# Substitutions in a minibinder against a pyridine nucleotide-disulfide oxidoreductase

The target was a pyridine nucleotide-disulfide oxidoreductase from Paracoccaceae, possibly one domain of it.

Target sequence: MRANFKFFRKLHQDNNVKIVEGYGVDRFTHQNGKINGVFIEDGSFYAVDIVIAGIGISPCTKLAEDAGLEIANGIKTNKKGQTSDPCIWAAGDCSAFPFGDEYIRLESVQNAIDQSQVIAKNILGANLEYKPIPWFWSDQYDVKLQIAGLNNGYNQIVSRINKETVSVSYWYYKDNTFLAVDAINDSRAYMVGKRFLETGKSPNKLKLPNPEIDLKDLLTQ

Starting binder: GVNVTFVPPLGTGDFFILIRADDPADPIETAVVTSRRRGRTVTIRVRYRTASGERRTLVIRIRRRPEDDNDPNRPLWRLLSVEDS

Folding the sequences together gives this model.
Amino acid sequence: MRANFKFFRKLHQDNNVKIVEGYGVDRFTHQNGKINGVFIEDGSFYAVDIVIAGIGISPCTKLAEDAGLEIANGIKTNKKGQTSDPCIWAAGDCSAFPFGDEYIRLESVQNAIDQSQVIAKNILGANLEYKPIPWFWSDQYDVKLQIAGLNNGYNQIVSRINKETVSVSYWYYKDNTFLAVDAINDSRAYMVGKRFLETGKSPNKLKLPNPEIDLKDLLTQ
Amino acid sequence: GVNVTFVPPLGTGDFFILIRADDPADPIETAVVTSRRRGRTVTIRVRYRTASGERRTLVIRIRRRPEDDNDPNRPLWRLLSVEDS
């Protein structure tokens, strides 16, 4: 669970909204032919007047499955964008490519463009590995969340809080290696964190919590 | 007003929005639900009337996760905001 979930849980609670974390709907109850309640898988119960349900979306891999390509929640590729058939390449929302020890999909216009450019060069004989920096932006009410990187495998979170600007950033580490940042109303932390990921460098985690140390100064060390 | 509970999807499953009037003696009797999708954002409008005749509009915004991609700690749909007017 990302550190920003606690912040946004509070934000939603302050707006009279509860978010169920980690459990889905188990079943509905009804009276006189109308739904009147919902049980969650953790046993909790919510009385309801209205239930709105939406349908999940799966990646479109039908053509790849028909062609016999490997699938891993998307069309599986190597780091260069080749599928299990060396003559077939996959990019975009339906591709699942290696990132660290996992296969991931990035469903963004920017990923589709960047990944396709790497694949086009590789088709022409370049031998490039696709190494994107995952990022995510969200506006929730009047609060801006900006995330760079994936926090998979972290063992430490370092908080950087500036009470004067009411900004918070959570910096994920595995030992001394920087993995990802969650920036709340702190575009500078997001941009600097993204720069660290681009360079492969890690900010000094002992200096990071001090808001009086300029984040750009950590970049030049 | 209303109580709103958002149940995000587990993996690629469905989301649910659970809505109940704050005052159980004045439940929601009727509602018209409409939605509009713009890119990955869905705005859901619930125009409702309670048993006492109060009329309000609940506006719910949710967003699908393609830019966050496959982070196992983030659900496919995320709640952005809920506003009751």

All structures and outcomes here were computed rather than measured, so they remain unverified predictions.

## Trial 1: I28L/I44F/R78L

For this binder, I28L/I44F/R78L was predicted to help binding. Binder Arg78 had only grazed target Ser138 and Gln140, whereas leucine packed against target Phe136, a natural partner for a nonpolar side chain. Phe44 kept the contact with target Ile52, and Leu28 lost a backbone hydrogen bond to target Asp49. No substitution was isolated, and all three were carried into the parent, the best design so far.

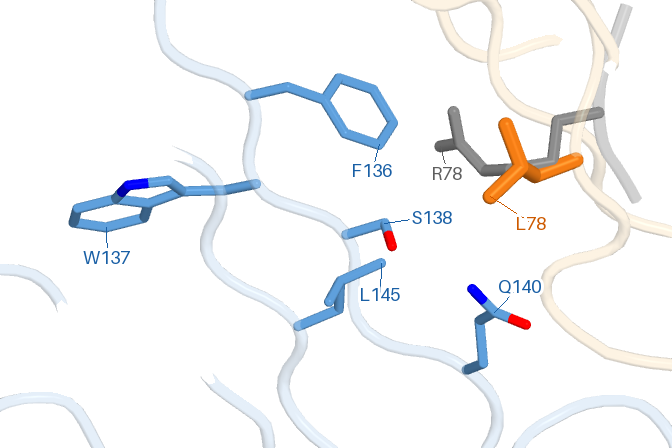
R78L, with the old side chain in gray, the new one in orange, and target residues including Phe136, Ser138 and Gln140 in blue. Throughout, dashed lines are the polar contacts of just the one model drawn; some don't hold up in repeat predictions, and the text doesn't count them.

## Trial 2: T5V/L28I/N73D

When introduced into this binder, T5V/L28I/N73D had no appreciable effect on predicted binding. Ile28 regained the backbone hydrogen bond to target Asp49, Val5 lost contact with target Lys18, and position 73 stayed against target Met1. The gain and loss may have cancelled, and the parent was kept.

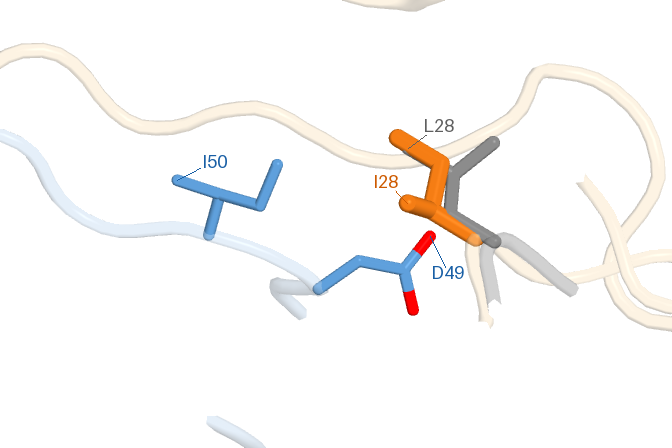
L28I beside target Asp49 and Ile50.

## Trial 3: D14Q/D69A

The expected effect of D14Q/D69A on affinity was beneficial, and both were carried forward. The contacts explained little. Gln14 stayed on target Ile55 but lost a hydrogen bond to the Gly56 backbone, and Ala69 merely brushed target Ile104. Elsewhere, binder Arg40 gained a hydrogen bond to the backbone of target Glu107.

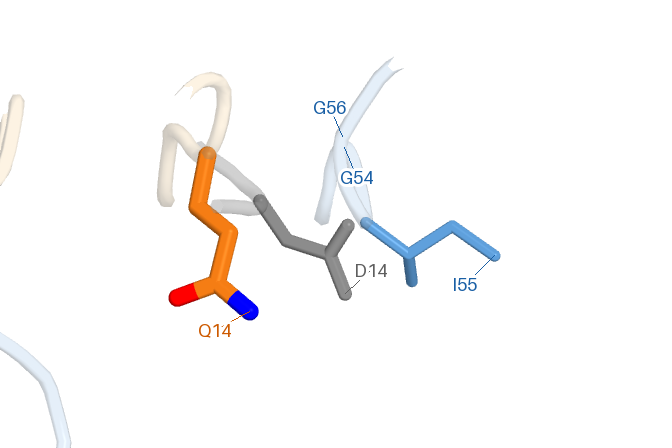
D14Q beside target Gly54, Ile55 and Gly56.

## Trial 4: F15L/V46L

In terms of predicted binding, F15L/V46L was a step backward from the parent, which stayed. Leu15 preserved the backbone pairing with target Gly54 but lost the ring's packing on Ala53 and Gly54. Such small residues leave backbone exposed, which a flat ring may cover better. Leu46 gained packing on target Ile50, while binder Ile17 lost target Ile52.

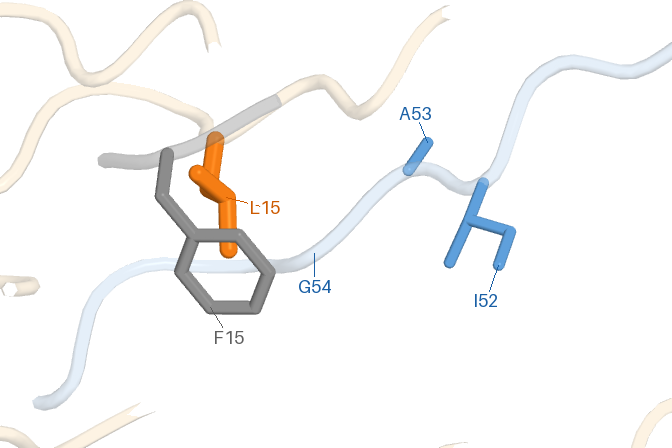
F15L near target Ile52, Ala53 and Gly54.

## Trial 5: F6L/G13P/Q14H/V46Y

For this binder, F6L/G13P/Q14H/V46Y was computed to hinder binding and was dropped. Leu6 kept its strand hydrogen bonds but no longer touched target Ile19. Pro13 and His14 engaged target Gly56, and Tyr46 reached target Ile50. Lost aromatic packing may have outweighed these gains, though binder Asp68 also parted from target Arg105.

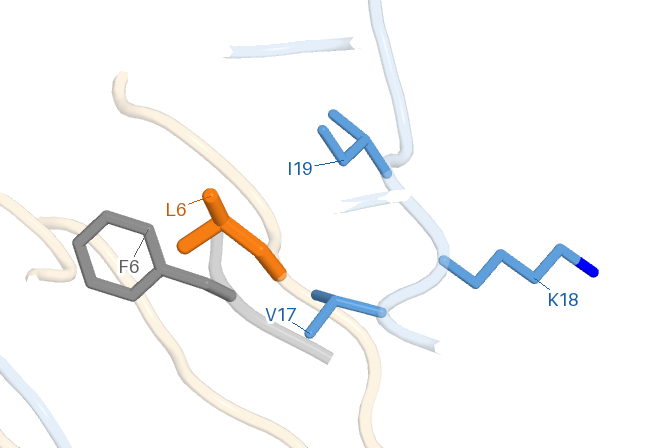
F6L alongside target Val17, Lys18 and Ile19.

## Trial 6: Q14D/V32T/N70P/D71E

Introducing Q14D/V32T/N70P/D71E improved modelled binding to the target, and this design became the parent. Binder Asn70 had made no lasting contact. Proline there settled against target Pro134, Trp135, Phe136 and Ile147, with a backbone hydrogen bond to Arg2. Glu71 packed against target Arg2 and Ile147, Asp14 restored the hydrogen bond to target Gly56, and Thr32 stayed off the interface. Covering a hydrophobic patch with the proline ring was a plausible reason, but was not tested alone.

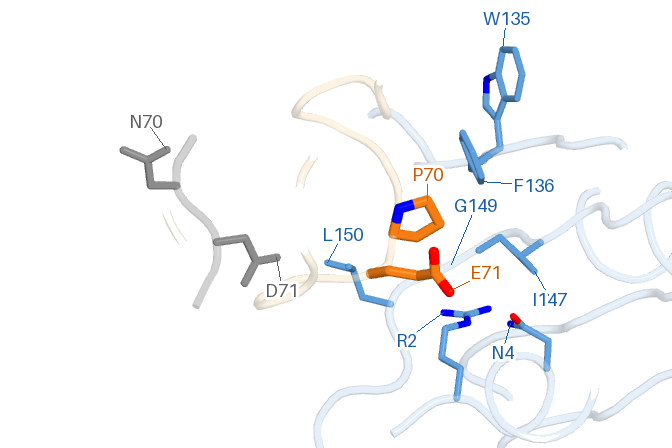
N70P/D71E near target Arg2, Trp135, Phe136 and Ile147, with the old binder laid onto the new pose.

## Trial 7: V7L/P9E/L10R

From V7L/P9E/L10R, no real effect on affinity was expected, so the parent remained. The longer Leu7 reached target Val20 as well as Ile40. Glu9 hydrogen-bonded to the backbone of target Gly24, but gave up proline's packing on Tyr23 and sat near the like-charged target Glu41. Arg10 only skimmed target Gly22, where leucine had packed.

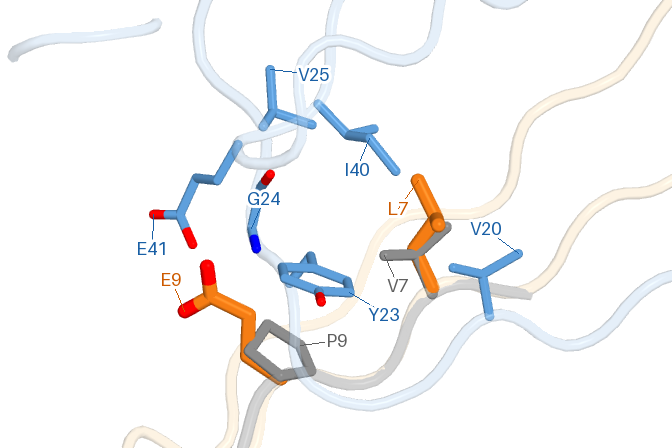
V7L/P9E near target Val20, Tyr23, Ile40 and Glu41, with the old binder superposed on the new pose.

## Trial 8: V7L/P9E/S35A

For predicted binding, V7L/P9E/S35A was a step back from the parent and was discarded. Leu7 again reached target Val20, while Glu9 lost target Tyr23, this time without a compensating hydrogen bond. Position 35 had no stable target contact, so any effect there was presumably indirect. Binder Pro70 also lost its hydrogen bond to target Arg2.

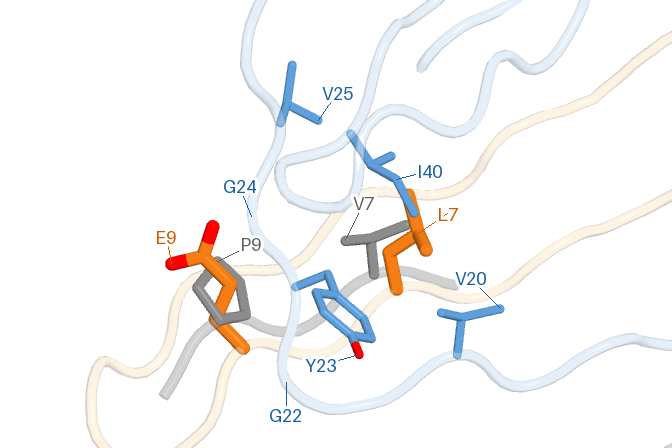
V7L/P9E among target Val20, Tyr23, Gly24 and Ile40.

## Trial 9: V7L/S35A/D68A/L78R

For this binder, V7L/S35A/D68A/L78R was predicted to hinder binding severely and was rejected. Arg78 exchanged leucine's contacts with target Phe136 and Gln140 for Asp139 and the Tyr141 backbone. The pose shifted, binder Arg65 and Pro66 also left Phe136, and binder Arg64 lost its salt bridge to target Glu107. Like trial 1, this suggested a nonpolar preference at position 78, without isolating it.

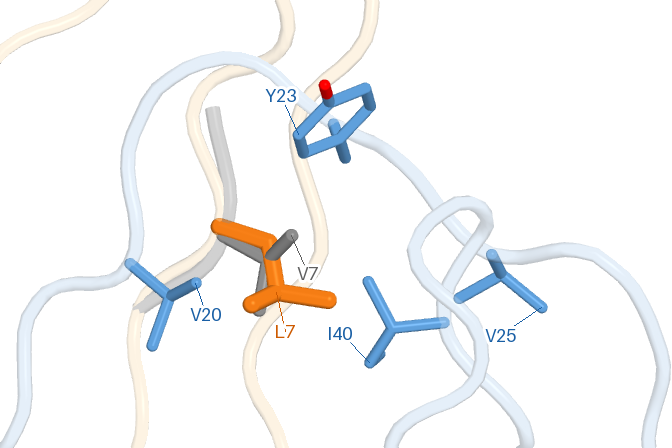
V7L near target Val20, Val25 and Ile40, with the old binder laid onto the new pose.

## Trial 10: L10H/R63A/A69E/L78F

When introduced together, L10H/R63A/A69E/L78F impaired computed binding, and none was kept. Phe78 retained leucine's contacts and added target Ser138, while His10 hydrogen-bonded to the backbone of target Gly22. Glu69, however, lost alanine's packing on target Phe136, perhaps because a carboxylate suited that nonpolar surface poorly.

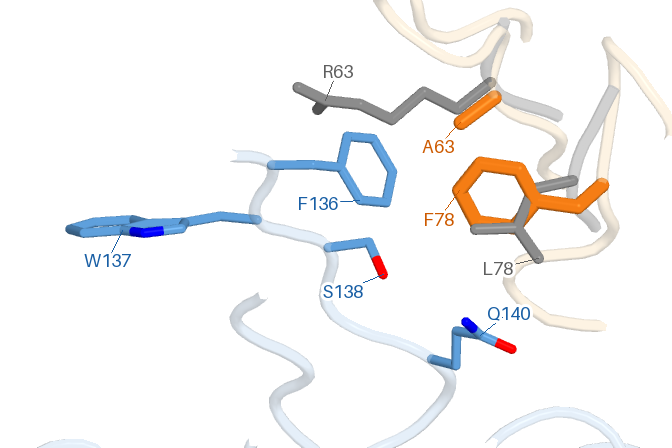
R63A/L78F beside target Phe136, Trp137, Ser138 and Gln140.

## Trial 11: G13A/A69S/P70I/L76A

The predicted effect of G13A/A69S/P70I/L76A on affinity was detrimental, leaving the parent in place. Ile70 covered much of proline's patch, trading target Ile147 for Leu106 and Leu150. Ser69 moved from target Phe136 to Ile104 and Arg105, and Ala13 met target Gly56. Contacts remained plentiful, so the cost may have lain in thinner coverage of Phe136 or a more flexible loop.

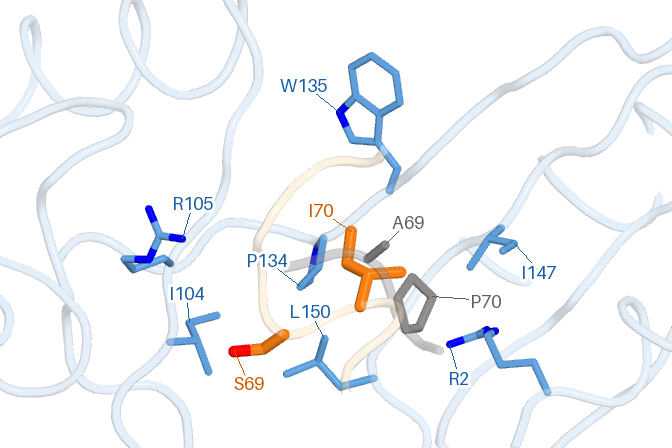
A69S/P70I near target Arg2, Ile104, Arg105, Trp135 and Leu150.

## Trial 12: L10R/S35A

In modelled binding, L10R/S35A fell behind the parent and was dropped. Arg10 left target Gly22 for Tyr23 and a salt bridge with Glu41, while binder Pro9 lost its own contact with Tyr23. Ala35 stayed clear of the target. Either loop rearrangement or an indirect cost of S35A could have outweighed the new charge pair.

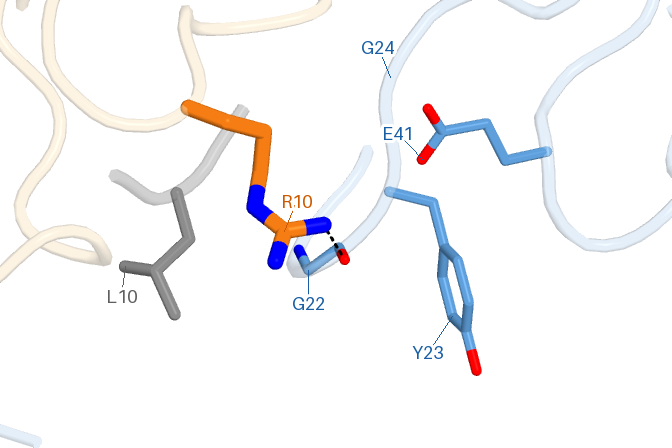
L10R beside target Gly22, Tyr23, Gly24 and Glu41.

## Trial 13: F16L/L79V

For this binder, F16L/L79V was expected to hinder binding and was not kept. Leu16 retained target Val25 and Ala53 and added Phe28. Val79 still held target His12 but no longer reached Val17 or Ile19, making that shortened side chain the likelier cause.

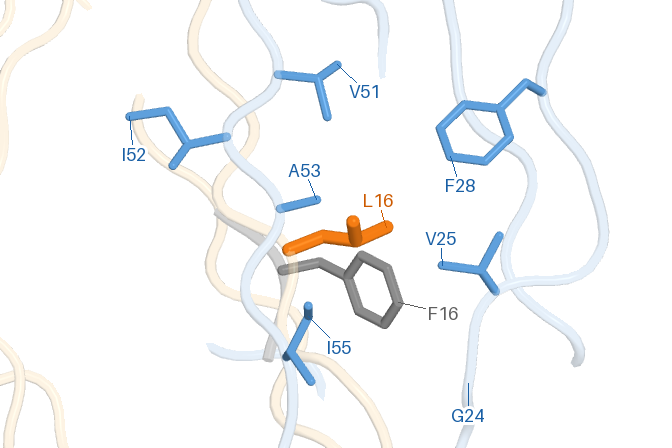
F16L among target Val25, Phe28 and Ala53.

## Trial 14: P8G/L18H/R37N/R64L

Introducing P8G/L18H/R37N/R64L greatly impaired predicted binding, so the parent stood. His18 put a polar ring among target Val38, Val48 and Val51 and lost Tyr46. Leu64 gave up both the packing on target Ile57 and the salt bridge to Glu107. Gly8 lost target Glu21 and moved its backbone pairing from Gly22 to Val20. Any of these could have been costly.

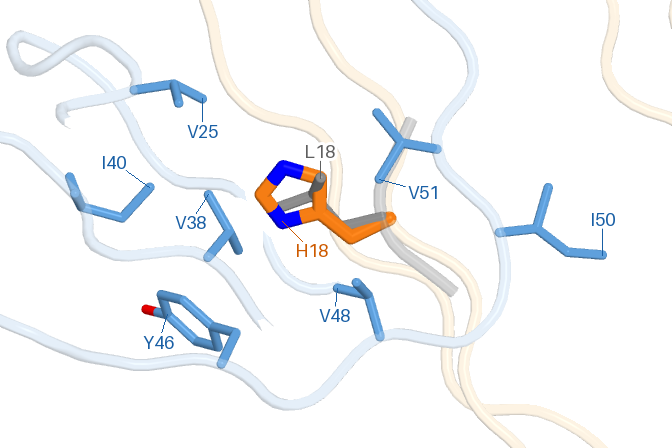
L18H among target Val38, Tyr46, Val48 and Val51.

## Trial 15: V7L/P9E/N73D

The computed effect of V7L/P9E/N73D on affinity was detrimental, and the parent was retained. Once more Leu7 added target Val20 and Glu9 lost target Tyr23, while Asp73 made only glancing contacts. Binder Phe15 and Ala69 lost target Ala53 and Phe136 respectively, so the cost may have been spread across the interface.

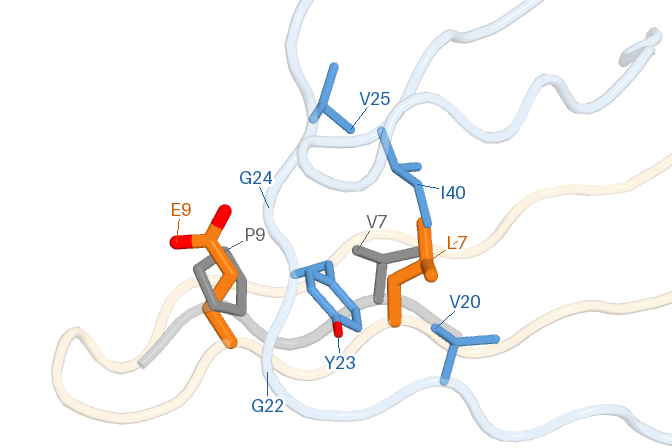
V7L/P9E near target Val20, Tyr23, Gly24 and Ile40.

## Trial 16: T50L/L76P

In terms of predicted binding, T50L/L76P was a large step backward from the parent and was rejected. Neither position steadily touched the target before or after, so direct contacts did not explain it. Binder Pro8 and Pro9 lost packing on the target, possibly through a change in the binder's own conformation.

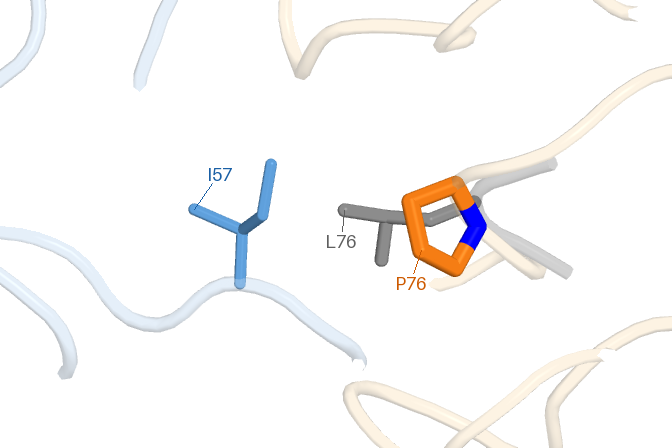
L76P with target Ile57.

## The final design

The best design came from trial 6 and was predicted to bind far better than the start. It carried I28L/V32T/I44F/D69A/N70P/D71E/R78L, with position 14 back at aspartate.

Final binder: GVNVTFVPPLGTGDFFILIRADDPADPLETATVTSRRRGRTVTFRVRYRTASGERRTLVIRIRRRPEDAPEPNRPLWLLLSVEDS

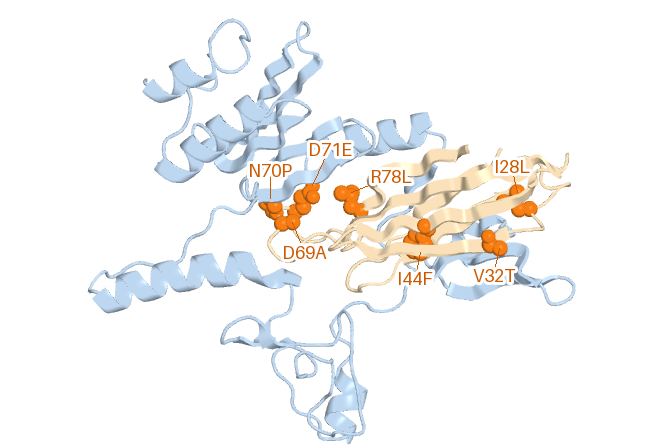
The final complex, with the target in pale blue, the binder in pale orange, and side chains that differ from the start as orange spheres.

## What this target wanted from a binder

The predictions favored backbone pairing along three stretches: binder Val4 and Phe6 with target Lys18 and Val20; binder Phe15, Ile17 and Ile19 with the target segment from Asp49 to Gly54; and binder Leu80 with target Tyr141.

Side-chain preferences were inferred from grouped substitutions. On the binder, the predictions favored aromatic rings at 6 and 15, leucine at 18 for the target's valine cluster, and leucine's reach at 79. Nonpolar Ala69, Pro70 and Leu78 suited the patch around target Phe136, and Arg64 supplied a positive partner for target Glu107.

The predictions argued against charge at binder positions 69 and 78, a polar ring at 18, a shorter side chain at 79, and removing Arg64. Replacing Pro8, Pro9 or Pro70 never accompanied a gain. Positions off the interface also called for care, since every design containing S35A fared worse and T50L/L76P fared far worse.